Antibody Fv substitutions against a cupin protein

An arginine, next to a leucine in a loop, marked the site on the target, a cupin type-2 domain-containing protein from Pseudomonadota. All structures and binding outcomes here were computed, not measured.

Target: MTQTTTSHAEGAHFERGLRAFFEYRDLGIAKATEGAFGAHVIRGIPGEHATGQWHTHDLPFQMFFVLKGWVRFEYEDIGEKTFKAGDCCYQPRLVKHREIEHSDDVEILEITGPAEFETKVVPAPASAAAAE

Starting design: VH: EVQLVQSGAEVKKPGSSVKVSCKASGYTFSTNSYSWVRQAPGQGLEWMGVISVTKPRTNYAQKFQGRVTITADESTSTAYMELSSLRSEDTAVYYCARQSFPHGWVLLYWGQGTLVTVSS VL: NFMLTQPHSVSESPGKTVTISCTRSSGEDDESTEQWYQQRPGSAPTTVIYESVYRPSGVPDRFSGSIDSSSNSASLTISGLKTEDEADYYCQSYDSSKSYIVFGGGTKLTVL

Computed backbone of the complex, before any changes:
């Protein structure tokens, strides 16, 4: 059985991860839930930018909540959306989306189920291709 | 800075076993997955298996199923790969590599490699 | 189970552009995800492209990745070729349903 798990912001460690424009603070949720759920605080790296590539995630549950700054995404179903501190988004399984840009100071809480997921680069959807 | 430091080279006889260690530095050993990859002289990279420290769970390539055991010790931040029933064809450099969690299956950090020589 | 096929070798002159292909053997897959690793002689591999198109921090922007779903392939392109780019290059993908990793056979890049 897992134990109550805490993570405190003071003294937290952010680690460079896969994406050049983000650092990740692990919150201990993946280990505490044996991979059933994941949670990270994602922080932007000043001067680094997303490349605008379209993705899908094979992820039954994904949400994010903006803690600081802002991020702008494009979704195949709802178009371009800007999320500021206090805003959230639920991303349906396999929805095509891309990041357009983010502020230098952005911080985002991301929660997933399961903790580990597959990301695939995909062609722009027909709706976005017509607009470009 | 994340580093993966592997144990030193080994010379083994056919039929014996070898256990290679991979010590991770940094804060996140227990939330990551570690793969083992080998490379025979003059040959390409060959994936052997993975341990997800989080779940915990191992998966092995079919070729090595039954001969390979991958383990982890959280108290020392060390992953291990043990290969049994060694043959001369097992002579290779053995690498550990950390997968980039949560975006899975990208081997972002690599150890320096461990040469295992199997000869009589 | 699938295989990843790469050319055995490619060569090109300094300053020019080279492209290394990686073709997946089975299924149509416009959602392919490939990683690229550089291995210099005597050294461990390093990641130069992940998720088919992205560079890890510190990798020069003359390295780029692309996919072509119509041919079930991915490509690594190196522009402004330098002698230091002479290395072996491996593509890698995975099968998430069976939780295993597949490497291509490797491509030796010679910079003449």

H: and L: denote the antibody's heavy and light chains, each numbered sequentially; unprefixed numbered residues are the target's.

1. Valine went in place of H:Thr54 (which touched Ala30 and Lys31), lysine in place of H:Pro102 (His40, Phe117), and glycine in place of H:Trp105 (grazing Glu116). Predicted binding was about unchanged, so the start remained the working design. H:Lys102 exchanged His40 for backbone hydrogen bonds to Phe117 and Thr119, perhaps offsetting losses nearby.

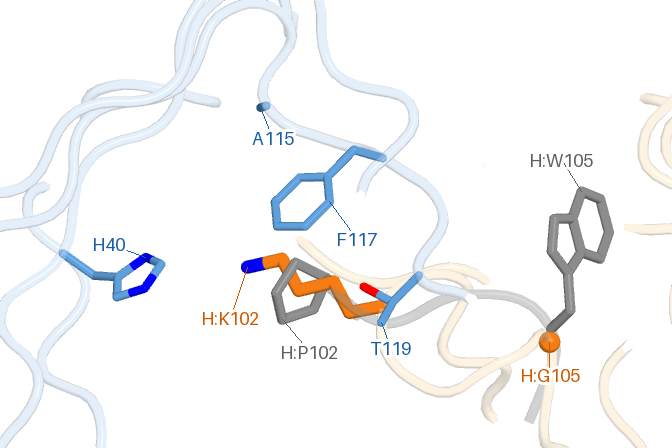
Lysine in place of H:Pro102 and glycine in place of H:Trp105 are overlaid near Phe117, with old side chains gray, new orange and target residues blue. These views use one predicted model apiece and draw its polar contacts as dashes; the text counts only contacts that most of the models share.

2. This step put isoleucine in place of H:Thr54 (Ala30, Lys31), asparagine in place of L:Thr33 (Thr119 backbone), and arginine in place of L:Tyr54 (Thr51, Gln53, His55). Modelled engagement was far better, and this became the working design. H:Ile54 met Gly35, L:Asn33 held Thr119, and L:Arg54 hydrogen-bonded to His55 despite Arg19's like charge. New hydrogen bonds from H:His103 to Arg19 and H:Gly104 to Phe117 may have contributed.

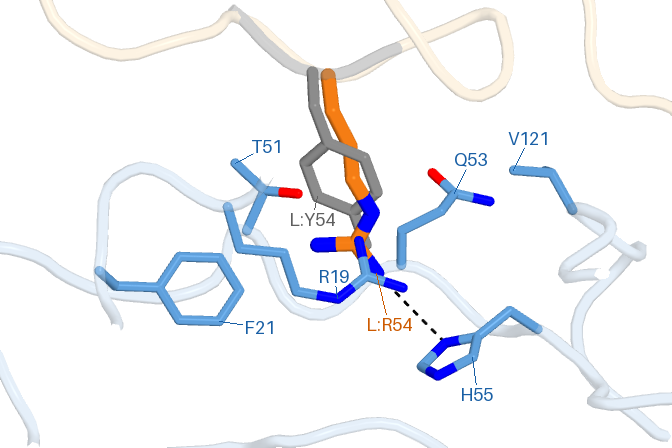
Arginine in place of L:Tyr54 is shown near Arg19 and His55.

3. Serine went in place of H:Thr31 (grazing Asp26), aspartate in place of H:Leu108 (Gly17, Leu18), and lysine in place of L:Arg54 (His55). The complex was predicted to form less readily. H:Ser31 hydrogen-bonded to Asp26, but L:Lys54 lost His55, and a carboxylate probably suited hydrophobic Leu18 poorly.

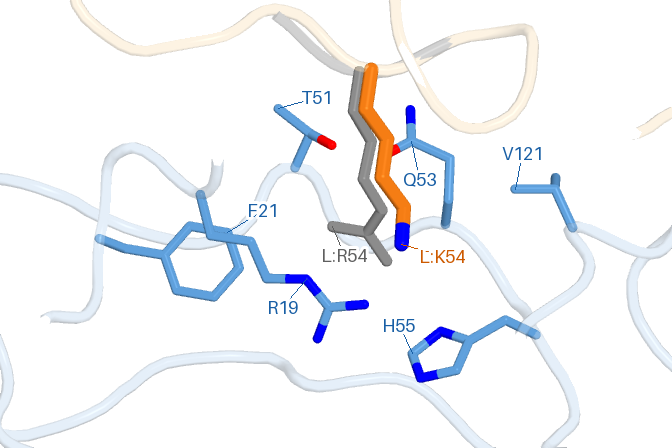
Lysine in place of L:Arg54 is shown near Arg19 and His55.

4. Binding was evaluated for serine in place of H:Tyr27 (His13), serine in place of L:Glu51 (salt-bridged to Arg19), and glutamine in place of L:Ser96 (Glu118). Together they hurt predicted binding badly. All three scarcely reached the target, and H:His103 also released Arg19, making that arginine's lost partners a likely cause.

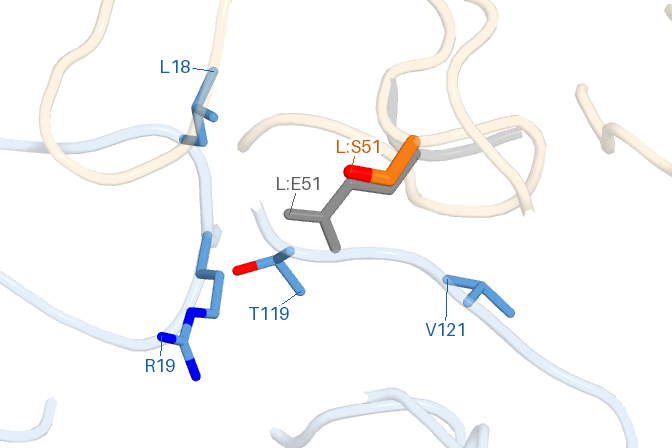
Serine in place of L:Glu51 is shown near Arg19 and Thr119.

5. Aspartate went in place of both H:Ile54 (Gly35) and L:Glu31 (Lys120, Val122), and asparagine in place of L:Tyr50 (Leu18, Arg19). These greatly weakened predicted binding. The complex could not be modelled reliably, leaving no contacts to explain why.

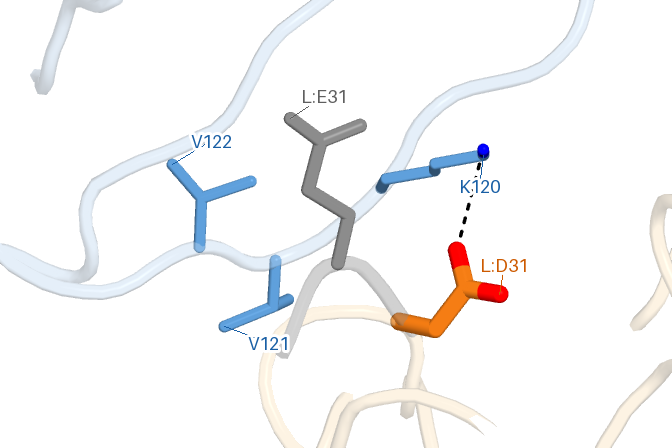
Aspartate in place of L:Glu31 is shown with Lys120 and Val122.

6. With leucine in place of H:Val53 (no stable contact) and isoleucine in place of H:Gly104 (Phe117 backbone), modelled engagement improved, and both were kept. The H:Leu53 backbone hydrogen-bonded to Lys31, while H:Ile104 retained Phe117 and leaned on Glu116, plausibly supplying packing that glycine could not.

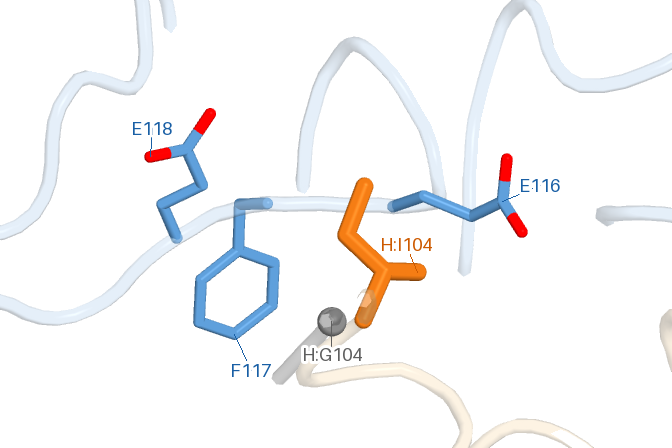
Isoleucine in place of H:Gly104 is shown near Glu116 and Phe117.

7. Next came serine in place of H:Pro102 (His40, Phe117), phenylalanine in place of H:His103 (Arg19, Tyr24, Phe117), and threonine in place of L:Arg54 (Gln53, Val121). The complex was expected to form less readily. H:Ser102 lost His40, H:Phe103 shifted toward Leu18 and Thr119, and L:Thr54 seemed too short to pack well.

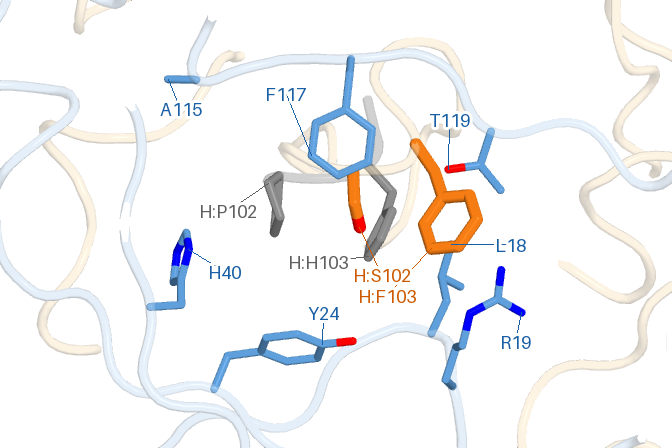
Serine in place of H:Pro102 and phenylalanine in place of H:His103 appear near Tyr24 and Phe117.

8. Asparagine was tried in place of H:Tyr27 (His13), leucine in place of H:Pro102 (His40, Phe117), and glutamine in place of L:Glu31 (Lys120). They neither helped nor hurt predicted binding appreciably and were dropped. H:Leu102 added Tyr24 packing, perhaps balancing lost hydrogen bonds to Phe117 and Lys120.

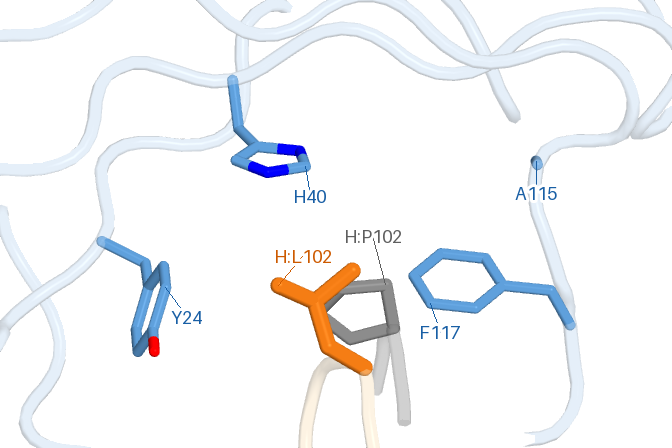
Leucine in place of H:Pro102 is shown near Tyr24, His40 and Phe117.

9. Alanine in place of H:Leu53 (Lys31) and lysine in place of L:Arg54 (Gln53, Val121) weakened predicted binding. H:Ala53 and neighbouring H:Ile54 both let go of Lys31, and L:Lys54 traded Val121 for His55; either loss could have mattered.

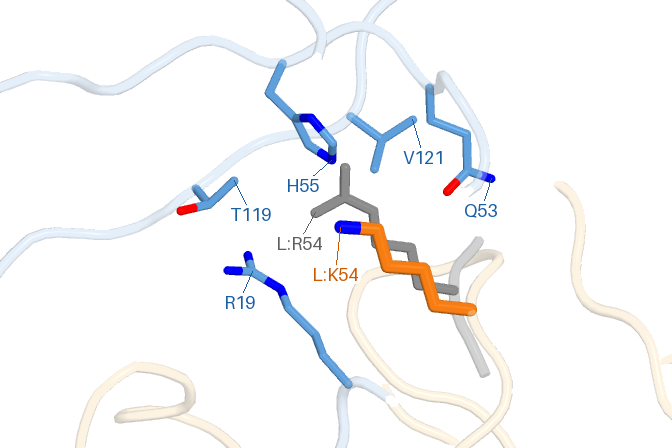
Lysine in place of L:Arg54 is shown near His55 and Val121.

10. With asparagine in place of H:Tyr27 (His13), valine in place of L:Tyr50 (Leu18), and phenylalanine in place of L:Ser57 (Ala20), modelled engagement roughly matched the working design, which stood. H:Val50 touched Leu18 without the tyrosine's hydrogen bond; H:Phe57 against Arg16 possibly compensated.

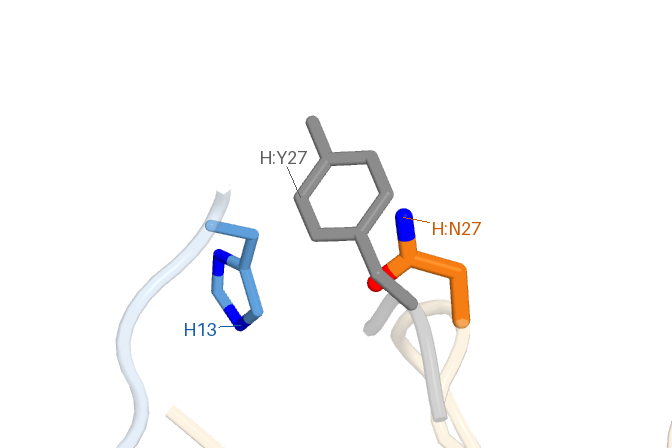
Asparagine in place of H:Tyr27 is shown near His13.

11. Methionine went in place of H:Phe101 (Ala30, Glu116), aspartate in place of L:Glu51 (Arg19, Thr119), and histidine in place of L:Tyr94 (Glu118). The computed complex formed less readily. H:His94 held Glu118, but H:Met101 left Ala30, and L:Asp51, one carbon shorter than glutamate, apparently could not reach Arg19.

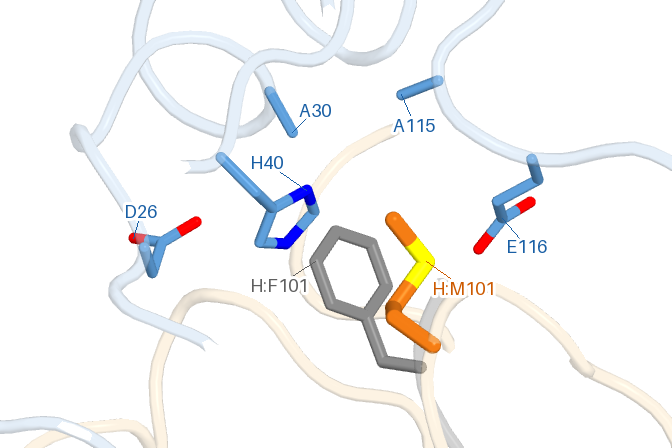
Methionine in place of H:Phe101 is shown near Ala30 and Glu116.

12. This step tested tryptophan in place of H:Ser30 (Lys31), leucine in place of H:Ser100 (Leu18), and glutamine in place of L:Asn33 (Thr119, Lys120). They hurt predicted binding. Packing persisted, but hydrogen bonds to Thr119 and, from H:Leu53, to Lys31 vanished, suggesting the larger side chains disturbed the fit.

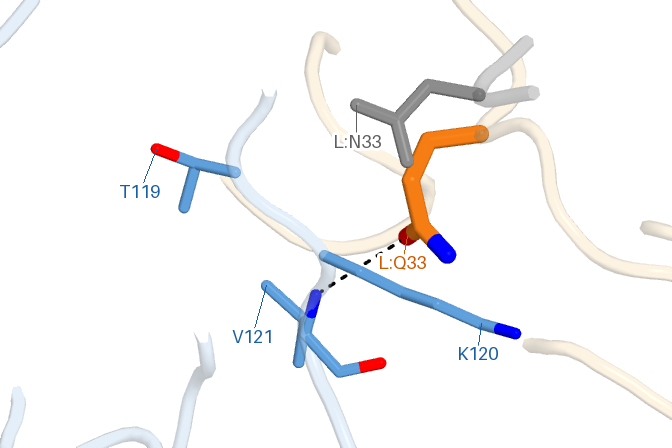
Glutamine in place of L:Asn33 is shown near Thr119 and Lys120.

13. Leucine in place of H:Phe101 (Ala30, Glu116) and tyrosine in place of L:Arg54 (Gln53, Val121) weakened computed binding. H:Leu101 moved from Ala30 to Ala115, and L:Tyr54 from Val121 to His55. Lost backbone hydrogen bonds at Phe117 and Arg16 may have contributed.

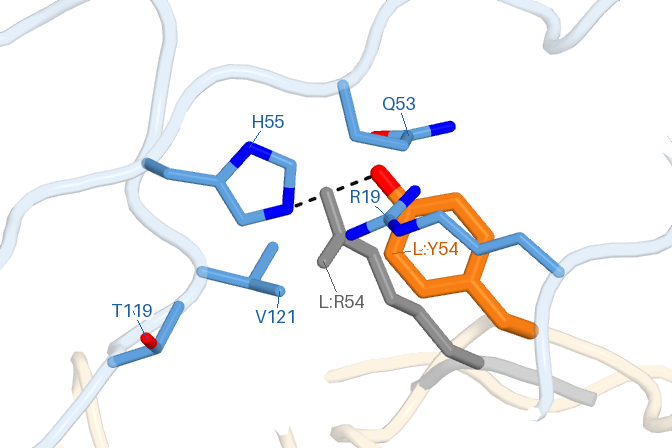
Tyrosine in place of L:Arg54 is shown near Gln53 and His55.

14. With serine in place of H:Thr28 (Glu15), valine in place of H:Phe101 (Ala30, Glu116), and arginine in place of H:His103 (Arg19, Tyr24, Phe117), modelled engagement worsened. H:Ser28 only brushed Glu15. H:Arg103 sat near Arg19, probably repelling it, and the L:Glu51 salt bridge disappeared.

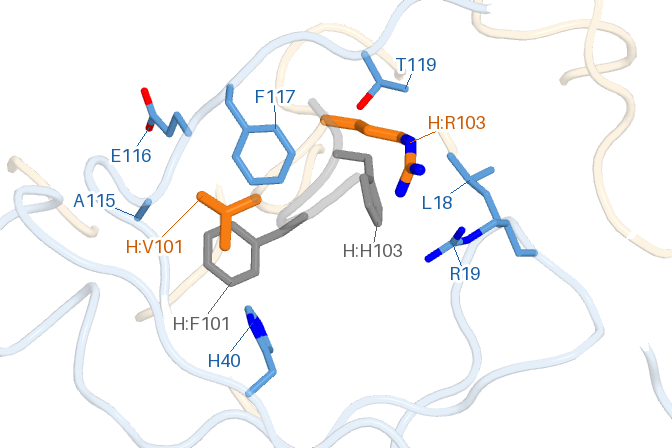
Valine in place of H:Phe101 and arginine in place of H:His103 appear near Arg19 and Glu116.

15. Serine went in place of H:Thr31 (grazing Asp26), histidine in place of H:Ile104 (Glu116, Phe117), and leucine in place of L:Arg54 (Gln53, Val121). The complex was predicted to form more readily, and all were kept. H:Ser31 hydrogen-bonded to Asp26, H:His104 retained Glu116, and L:Leu54 covered Gln53 and Val121, plausibly relieving repulsion from Arg19. No substitution was tested alone.

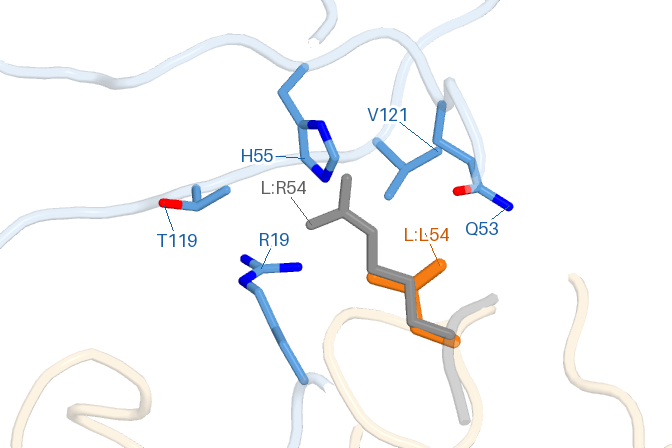
Leucine in place of L:Arg54 is shown near Arg19, Gln53 and Val121.

The best design combined steps 2, 6 and 15 and was predicted to bind far better than the start, through a confidently modelled interface.

Final design: VH: EVQLVQSGAEVKKPGSSVKVSCKASGYTFSSNSYSWVRQAPGQGLEWMGVISLIKPRTNYAQKFQGRVTITADESTSTAYMELSSLRSEDTAVYYCARQSFPHHWVLLYWGQGTLVTVSS VL: NFMLTQPHSVSESPGKTVTISCTRSSGEDDESNEQWYQQRPGSAPTTVIYESVLRPSGVPDRFSGSIDSSSNSASLTISGLKTEDEADYYCQSYDSSKSYIVFGGGTKLTVL

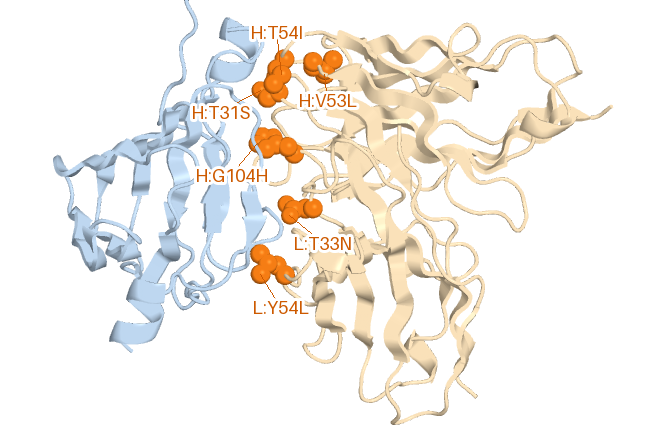
The final complex shows the target pale blue, the binder pale orange and substituted side chains as orange spheres.

The predictions favored a glutamate long enough to reach Arg19 (L:Glu51), hydrophobic cover for Leu18 (H:Val106, H:Leu108), and rings at H:Phe101, against Tyr24, His40 and Phe117, and H:His103, beside Leu18. They also favored uncharged L:Leu54 on Val121, aliphatic H:Leu53 and H:Ile54 by Lys31, a packing side chain such as H:His104 on Glu116, and compact hydrogen bonders at L:Asn33 and L:Ser96. Shortening L:Glu51, replacing H:Phe101, or putting arginine in place of H:His103 or aspartate in place of H:Leu108 accompanied weaker predicted binding. Because substitutions came in groups, each preference remained an inference.